# Minibinder mutants against a putative bacterial pterin-4-alpha-carbinolamine dehydratase

Target, putative pterin-4-alpha-carbinolamine dehydratase: MLLSSTELSEQLSRLNGWDVVEGELQKTYRLETFPEAIQFVHLVADLAESLDHHPNILIEYRNVTLTVSTHDEGGITEKDIMLAKGCEELV

Starting minibinder: GDDDDEEREFRVPVRFKDGDKEEEYDLVLRKKGNQIISILFYLIGDPDAEPYDFNDPEDIKKLKQ

Computed backbone of the complex, before any changes:
């Protein structure tokens, strides 16, 4: 179920550094080293599997950009928020 | 023993970007319990390419480009 604009704004205000970019939730995590970036990606993949909801993962050295939406709903849902919240707990 | 092969494998597609160059890899992690045994990066679209090994410094240099 798509989030209302009010609920999305509230959820974004409670997330650290997540924004809406071209209709998707997006955040870039900047790790201190490349090994730490890869370890983070491993944890994100494990989380995504447990939620059955997977982000796009872009790696630029030690910077990891996660982008997620619920494509079959055409926007952002609670599934996207759950993934974002889970990712915040991995750092 | 028959428990010697108790491993869990994670396979997740990732994109690596270095300037204008972007390549897609399957990141393959093998774990035994909570211990990561290996991390390999397989270039998608080139089945003949040797995977890059996270624990090999020369391979990591190639990924850090």
């Amino acid at each position: 179920m798509l989030l209302s604009s009010t609920e999305l704004s509230e959820q974004l205000s409670r997330l650290n550094g997540w924004d809406v970019v071209e209709g998707e939730l997006q955040k870039t995590y900047r790790l201190e080293t490349f090994p730490e970036a890869i370890q983070f990606v491993h944890l994100v993949a494990d989380l995504a599997e447990s939620l059955d909801h997977h982000p796009n993962i872009l790696i630029e050295y030690r910077n990891v950009t996660l982008t997620v939406s619920t494509h079959d709903e055409g926007g952002i849902t609670e599934k996207d928020i759950m993934l974002a919240k889970g990712c915040e707990e991995l750092v | 023993g028959d428990d010697d092969d108790e491993e869990r494998e994670f396979r997740v597609p990732v994109r690596f970007k270095d300037g204008d160059k972007e390549e897609e890899y399957d990141l393959v992690l093998r774990k035994k319990g909570n211990q990561i045994i290996s991390i390999l990066f397989y270039l998608i679209g080139d089945p003949d390419a040797e995977p890059y090994d996270f624990n090999d410094p020369e391979d990591i240099k190639k990924l850090k480009q």

All structures and effects on binding are computational predictions, not measurements.

## Binder strands facing the target helix

Introduced into the starting binder, Phe10 to Ser produces no net change in predicted binding. On strand 1, the phenyl ring lies against target Ala45, Asp46 and Glu49, whereas serine keeps no stable contact, suggesting that this packing contributes little. The starting design remains the parent sequence, which is replaced only when a mutant improves on it.

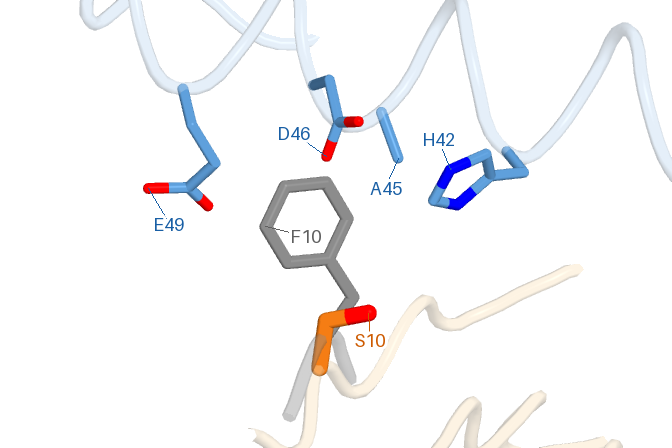
Phe10 to Ser near target His42, Ala45, Asp46 and Glu49, with the old side chain gray, the new one orange and target residues blue. These views use one predicted model apiece and draw its polar contacts as dashes; the description keeps to bonds found in a majority of the models.

Lys31 to Ile, on binder strand 2, is predicted to harm binding. Both side chains touch target His42. Binder Ile36 now also reaches His42, while binder Lys64 leaves target Phe34. These small shifts do not clearly explain the loss, and lysine stays.

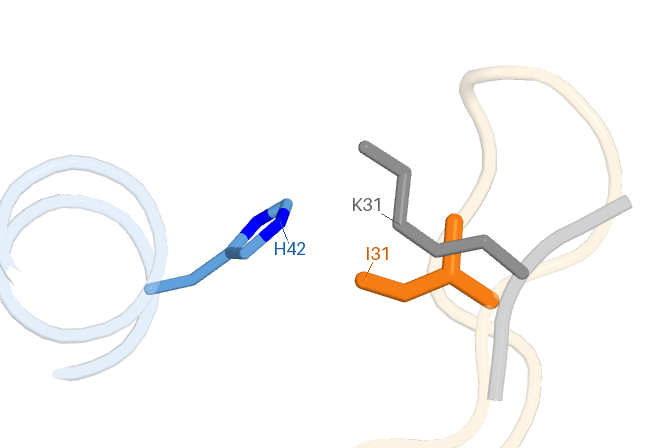
Lys31 to Ile beside target His42.

The computed effect of combining Phe10 to Lys, Arg15 to Trp and Phe54 to Val is unfavorable. In the parent sequence, Arg15 pairs its backbone with target Ile57 and Ile59, and loop residue Phe54 covers target Phe34, Pro35 and Ile38. The mutant cannot be placed reliably on the target, and no single mutation can be blamed.

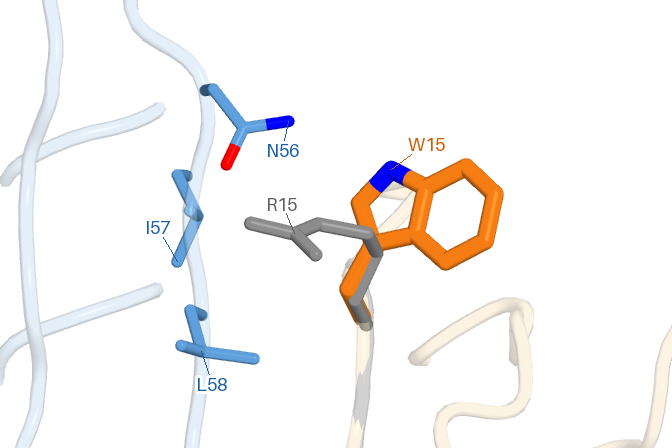
Arg15 to Trp with target Asn56, Ile57 and Leu58.

The Phe10 to Tyr mutant's engagement with the target is expected to remain steady. Tyrosine adds a hydrogen bond to target Asp46 and still touches Glu49, but gives up Ala45. The new bond may only repay the cost of removing water from the polar groups. Phe10 is kept.

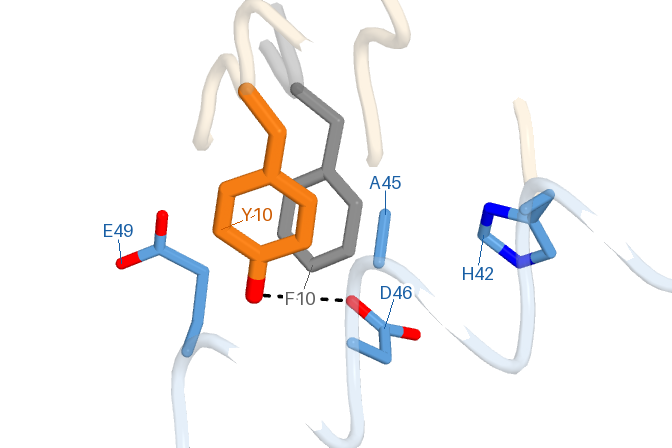
Phe10 to Tyr with target His42, Ala45, Asp46 and Glu49.

As modelled, Phe41 to Trp is a gain for binding. On binder strand 3, phenylalanine reaches only target Ile38. The larger indole also meets target Val41, His42 and Ile59 and hydrogen-bonds to His42, where binder Leu27 replaces Leu29 as a packing partner. Tryptophan probably fills the space between the target's helix and strand more completely. It is carried forward.

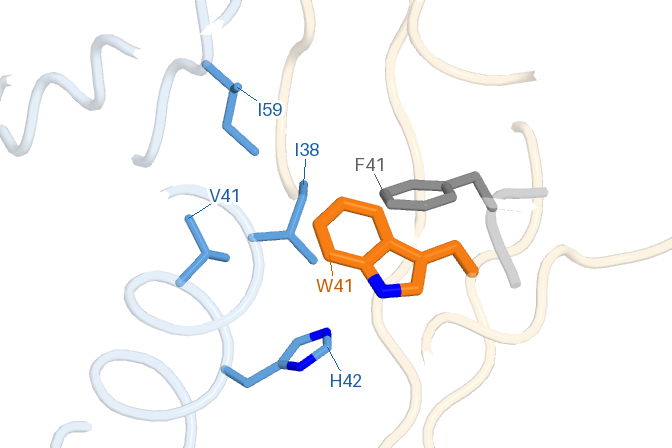
Phe41 to Trp among target Ile38, Val41, His42 and Ile59.

## The paired strands and the patch around target Phe34

Introduced into this new parent sequence, Val14 to Trp, Arg15 to Asp and Phe16 to Leu produce a large loss in predicted binding. The original binder residues run along target Ile57, Leu58 and Ile59, combining backbone pairing with nonpolar packing. No dependable bound arrangement emerges for the mutant. Crowding by Trp14 is one possible cause, but it is not isolated.

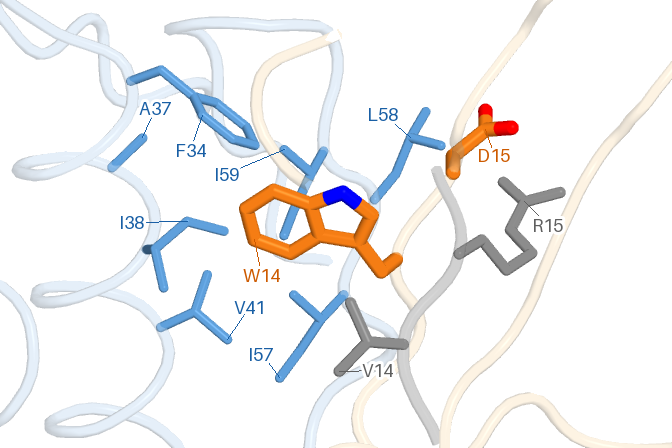
Val14 to Trp and Arg15 to Asp, overlaid on the parent's pose, with target Phe34, Ala37, Ile38, Val41 and Ile57 through Ile59.

For predicted binding, Leu29 to Ala with Lys64 to Arg is inconsequential. Binder Leu29 only grazes target Ala45 and Asp46 here, so alanine has little contact to forfeit. On the binder helix, arginine rests against target Phe34 and Tyr61 as lysine does. Neither mutation is kept.

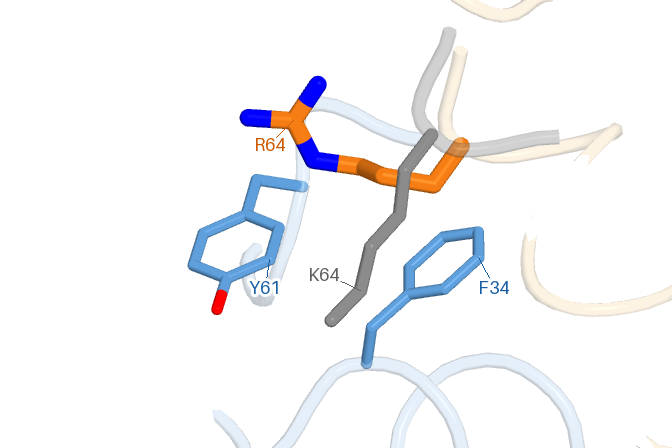
Lys64 to Arg with target Phe34 and Tyr61.

The computed effect of Phe16 to Ile, Ile36 to Val and Leu63 to Phe together is favorable. Binder Ile16 retains target Ile59 but releases Phe34 and Ile38. Val36, on binder strand 3, gains contact with target Asp46, and the binder helix still meets target Phe34 through position 63. Isoleucine's preference for strands and aromatic packing by Phe63 may help, although the credit cannot be divided. All three enter the parent sequence.

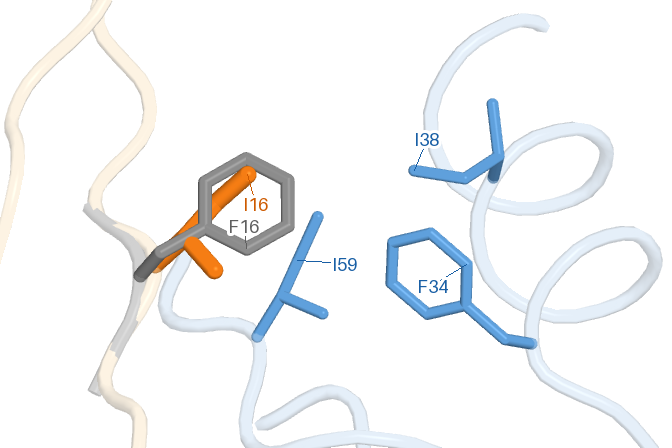
Phe16 to Ile with target Phe34, Ile38 and Ile59.

## The target helix from Phe34 to Glu49

The Leu29 to Pro mutant's engagement is expected to fade. Leucine, now packed against target Ala45 and Asp46, gives way to a residue with no lasting contact. Because alanine is tolerated in the earlier parent sequence, the likelier cause is distortion of binder strand 2 by proline, which lacks a backbone amide hydrogen.

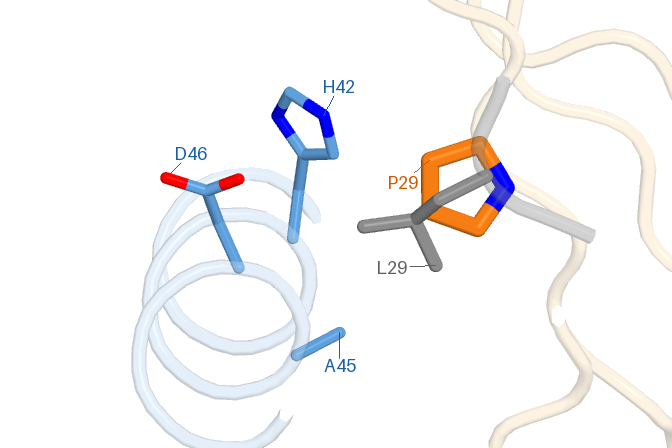
Leu29 to Pro with target His42, Ala45 and Asp46.

As modelled, Phe10 to Leu with Phe54 to Arg is a large loss for binding. Binder position 10 still touches target Glu49, but position 54 moves from target Ile38 to His42. Binder Trp41 loses its hydrogen bond to His42, and binder Leu29 comes off the target helix. Given the earlier tolerance at position 10, a charge beside the tryptophan site is the more plausible cause.

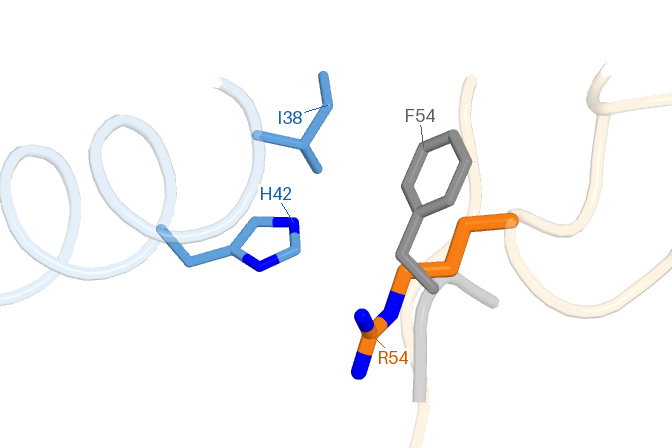
Phe54 to Arg with target Ile38 and His42.

Introduced into the parent sequence, Leu27 to Arg and Phe63 to Met produce a loss in predicted binding. On binder strand 2, arginine exchanges leucine's packing on target His42 for a hydrogen bond, touches Ala45 and forms a salt bridge with Asp46. Binder Lys31 loses its own bridge to Asp46 and binder Leu29 its packing, so arginine may simply displace useful contacts. Met63 still meets target Phe34.

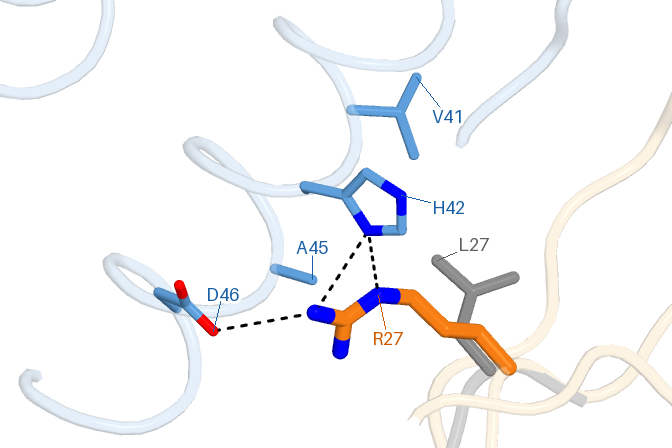
Leu27 to Arg with target Val41, His42, Ala45 and Asp46.

Phe63 to Leu with Gln65 to Ile is predicted to be inconsequential for binding. Leucine preserves the contact with target Phe34, while the binder's last residue lets go of target Tyr61. Neither the ring at position 63 nor the terminal contact appears essential. The parent sequence is unchanged.

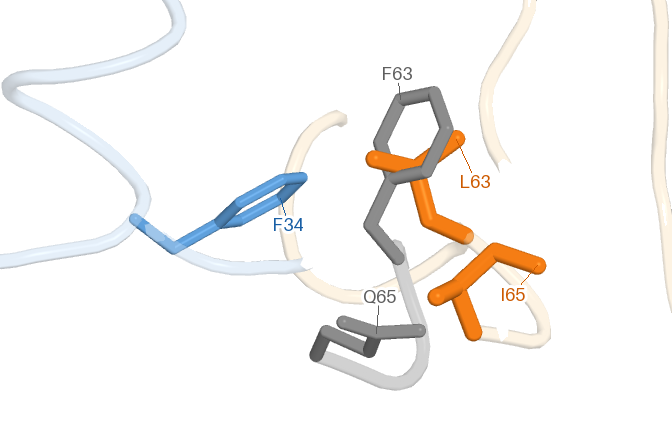
Gln65 to Ile and Phe63 to Leu with target Phe34, the parent binder overlaid on the mutant's pose.

The computed effect of Phe10 to Arg with Phe54 to Glu is unfavorable. Arginine keeps the contact with target Glu49, but glutamate leaves target Ile38 for His42, and binder Trp41 loses its hold on target Val41 and His42. Either charge at position 54 thus accompanies a disturbed tryptophan site, suggesting a preference for a nonpolar neighbour.

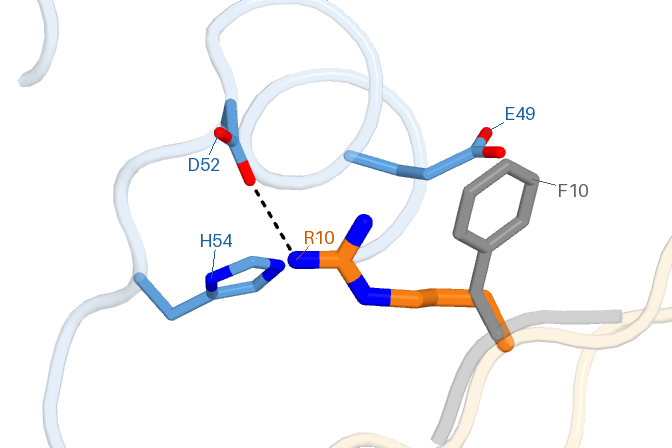
Phe10 to Arg with target Glu49, Asp52 and His54.

## The centre of the binder sheet

With Arg15 to Val, Leu27 to Tyr and Leu29 to Phe, engagement is expected to fade sharply. Valine preserves backbone pairing but drops a hydrogen bond to target Asn56. Tyrosine hydrogen-bonds to target His42, and phenylalanine trades target Asp46 for Glu49. Binder Trp41 loses both its packing and its bond with His42, perhaps because the new rings rearrange this crowded region.

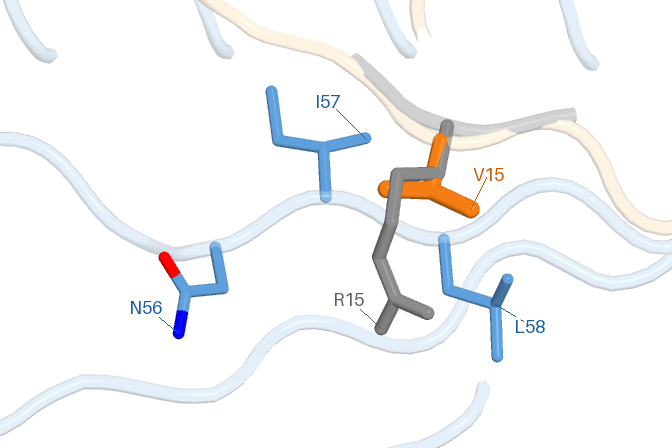
Arg15 to Val with target Asn56, Ile57 and Leu58.

As modelled, Leu29 to Ile with Val36 to Ile makes little difference to binding. Binder Ile29 loses target Asp46 and only brushes Ala45, while position 36 stays against Asp46. These sites seem to accept modest aliphatic exchanges, and neither mutation is retained.

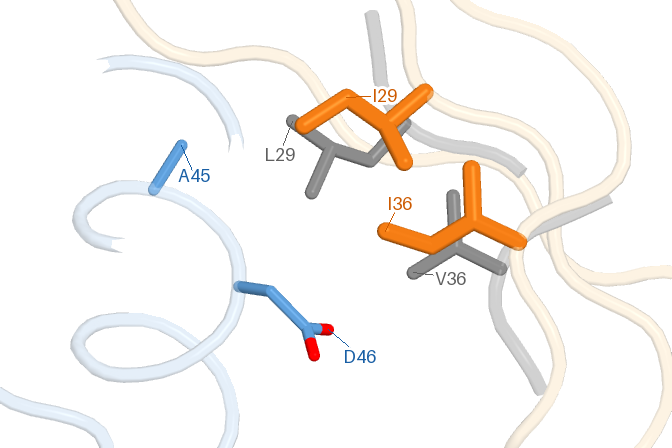
Leu29 to Ile and Val36 to Ile with target Ala45 and Asp46.

Introduced into the parent sequence, Trp41 to Leu produces a large loss in predicted binding. Leucine maintains none of the indole's contacts with target Ile38, Val41, His42 and Ile59. The binder shifts, and new contacts, including its Ile39 with target Ile38 and its Phe54 with target Phe34, do not compensate. Nonpolar character alone seems insufficient without tryptophan's reach and hydrogen bond donor.

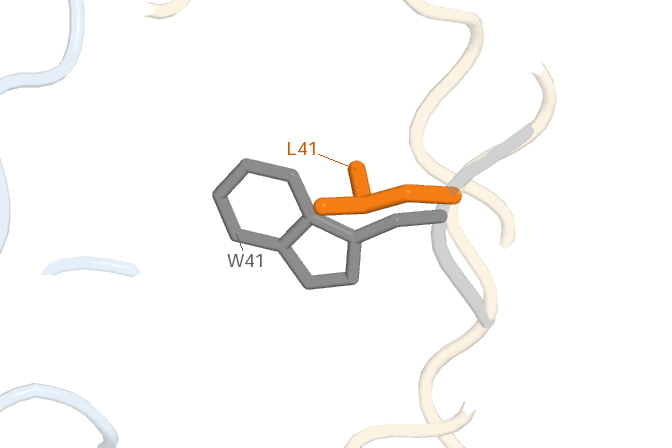
Trp41 to Leu, with the parent binder overlaid on the mutant's pose and no target residue near enough to draw.

For predicted binding, the combination of Val14 to Trp, Trp41 to Tyr and Phe63 to Val is severely harmful. It alters the binder's packing on target Ile57 and Ile59, around His42 and at Phe34 all at once, and yields no trustworthy complex to inspect. Both mutants bearing Trp14 fare this way, but each carries other mutations that could be responsible.

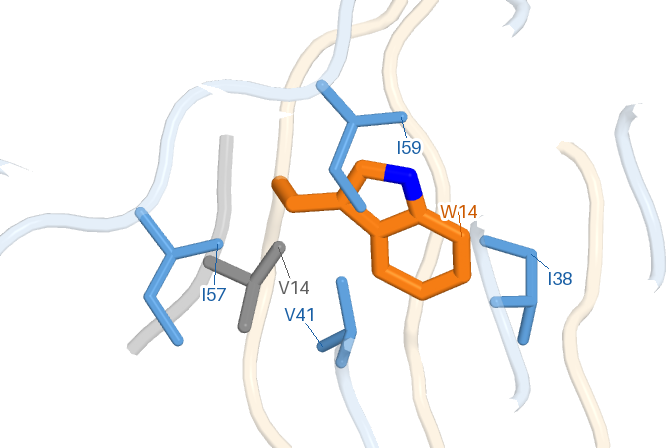
Val14 to Trp with target Ile38, Val41, Ile57 and Ile59.

## Margins of the interface

The computed effect of Pro13 to Gly on binding is neutral. Either residue on binder strand 1 makes only glancing contact with target Ile57, and glycine's added flexibility has no evident consequence. Proline stays.

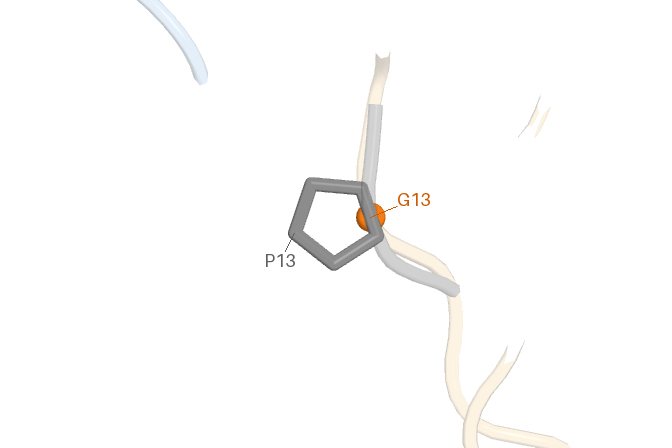
Pro13 to Gly, with no target residue close enough to show.

With Asp18 to Tyr and Leu29 to Met, engagement is expected to intensify. Binder Asp18 has no stable target contact, whereas tyrosine lightly touches target Tyr61. Methionine packs against target His42 and Asp46 instead of Ala45 and Asp46. Binder Phe10 and Leu27 take up Ala45 and binder Lys17 gains target Leu58, although binder Arg15 loses its bond to target Asn56. Flexible methionine may let the sheet settle more closely, but neither mutation is tested alone. Both are kept.

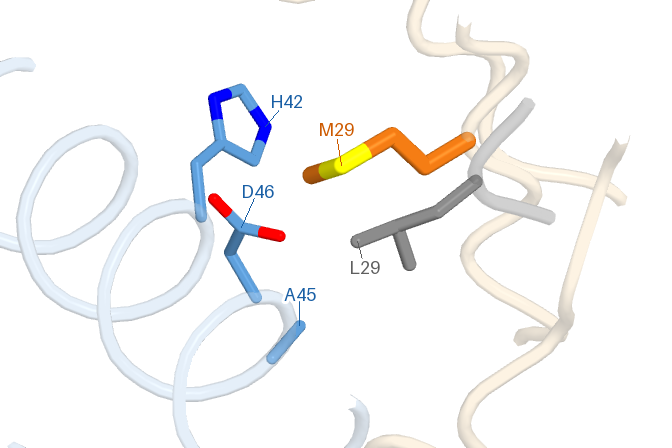
Leu29 to Met with target His42, Ala45 and Asp46.

## The whole interface

This last mutant is the best design overall, with predicted binding far better than that of the start. It carries Phe16 to Ile, Asp18 to Tyr, Leu29 to Met, Ile36 to Val, Phe41 to Trp and Leu63 to Phe.

Final minibinder: GDDDDEEREFRVPVRIKYGDKEEEYDLVMRKKGNQVISILWYLIGDPDAEPYDFNDPEDIKKFKQ

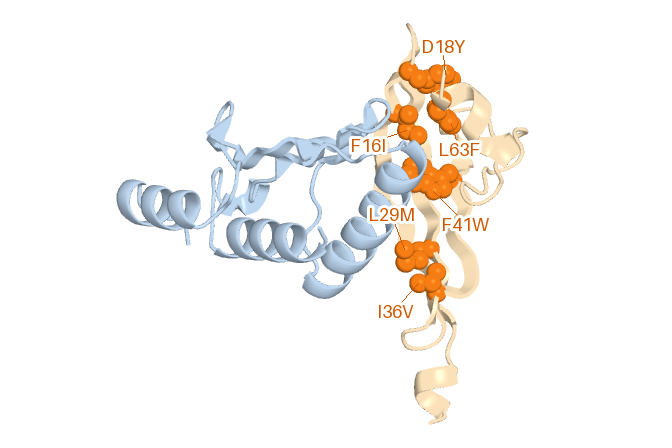
The final complex, with the target pale blue, the binder pale orange and side chains that differ from the start as orange spheres.

The predictions favor a binder that pairs its first strand with the target's and covers the adjoining target helix with mostly nonpolar side chains. The clearest preference is tryptophan at binder position 41, spanning target Ile38, Val41, His42 and Ile59 and hydrogen-bonding to His42. The backbones of binder residues 15 and 17 supply the strand pairing, supported by compact, branched Val14 and Ile16.

Around this core, the favored design places Phe54 on target Ile38, aliphatic Leu27 and Met29 around target His42, and Lys31 in a salt bridge with target Asp46. Binder Ile60 and either leucine or phenylalanine at position 63 cover target Phe34. Binder positions 10, 13, 64 and 65 appear more permissive.

The predictions disfavor a smaller residue at binder position 41, proline at 29 and isoleucine at 31. On the less direct evidence of combined mutations, they also disfavor bulk at 14, charge at 54, and arginine or tyrosine at 27. An added polar contact is not expected to help if it displaces existing packing, particularly that of binder Trp41.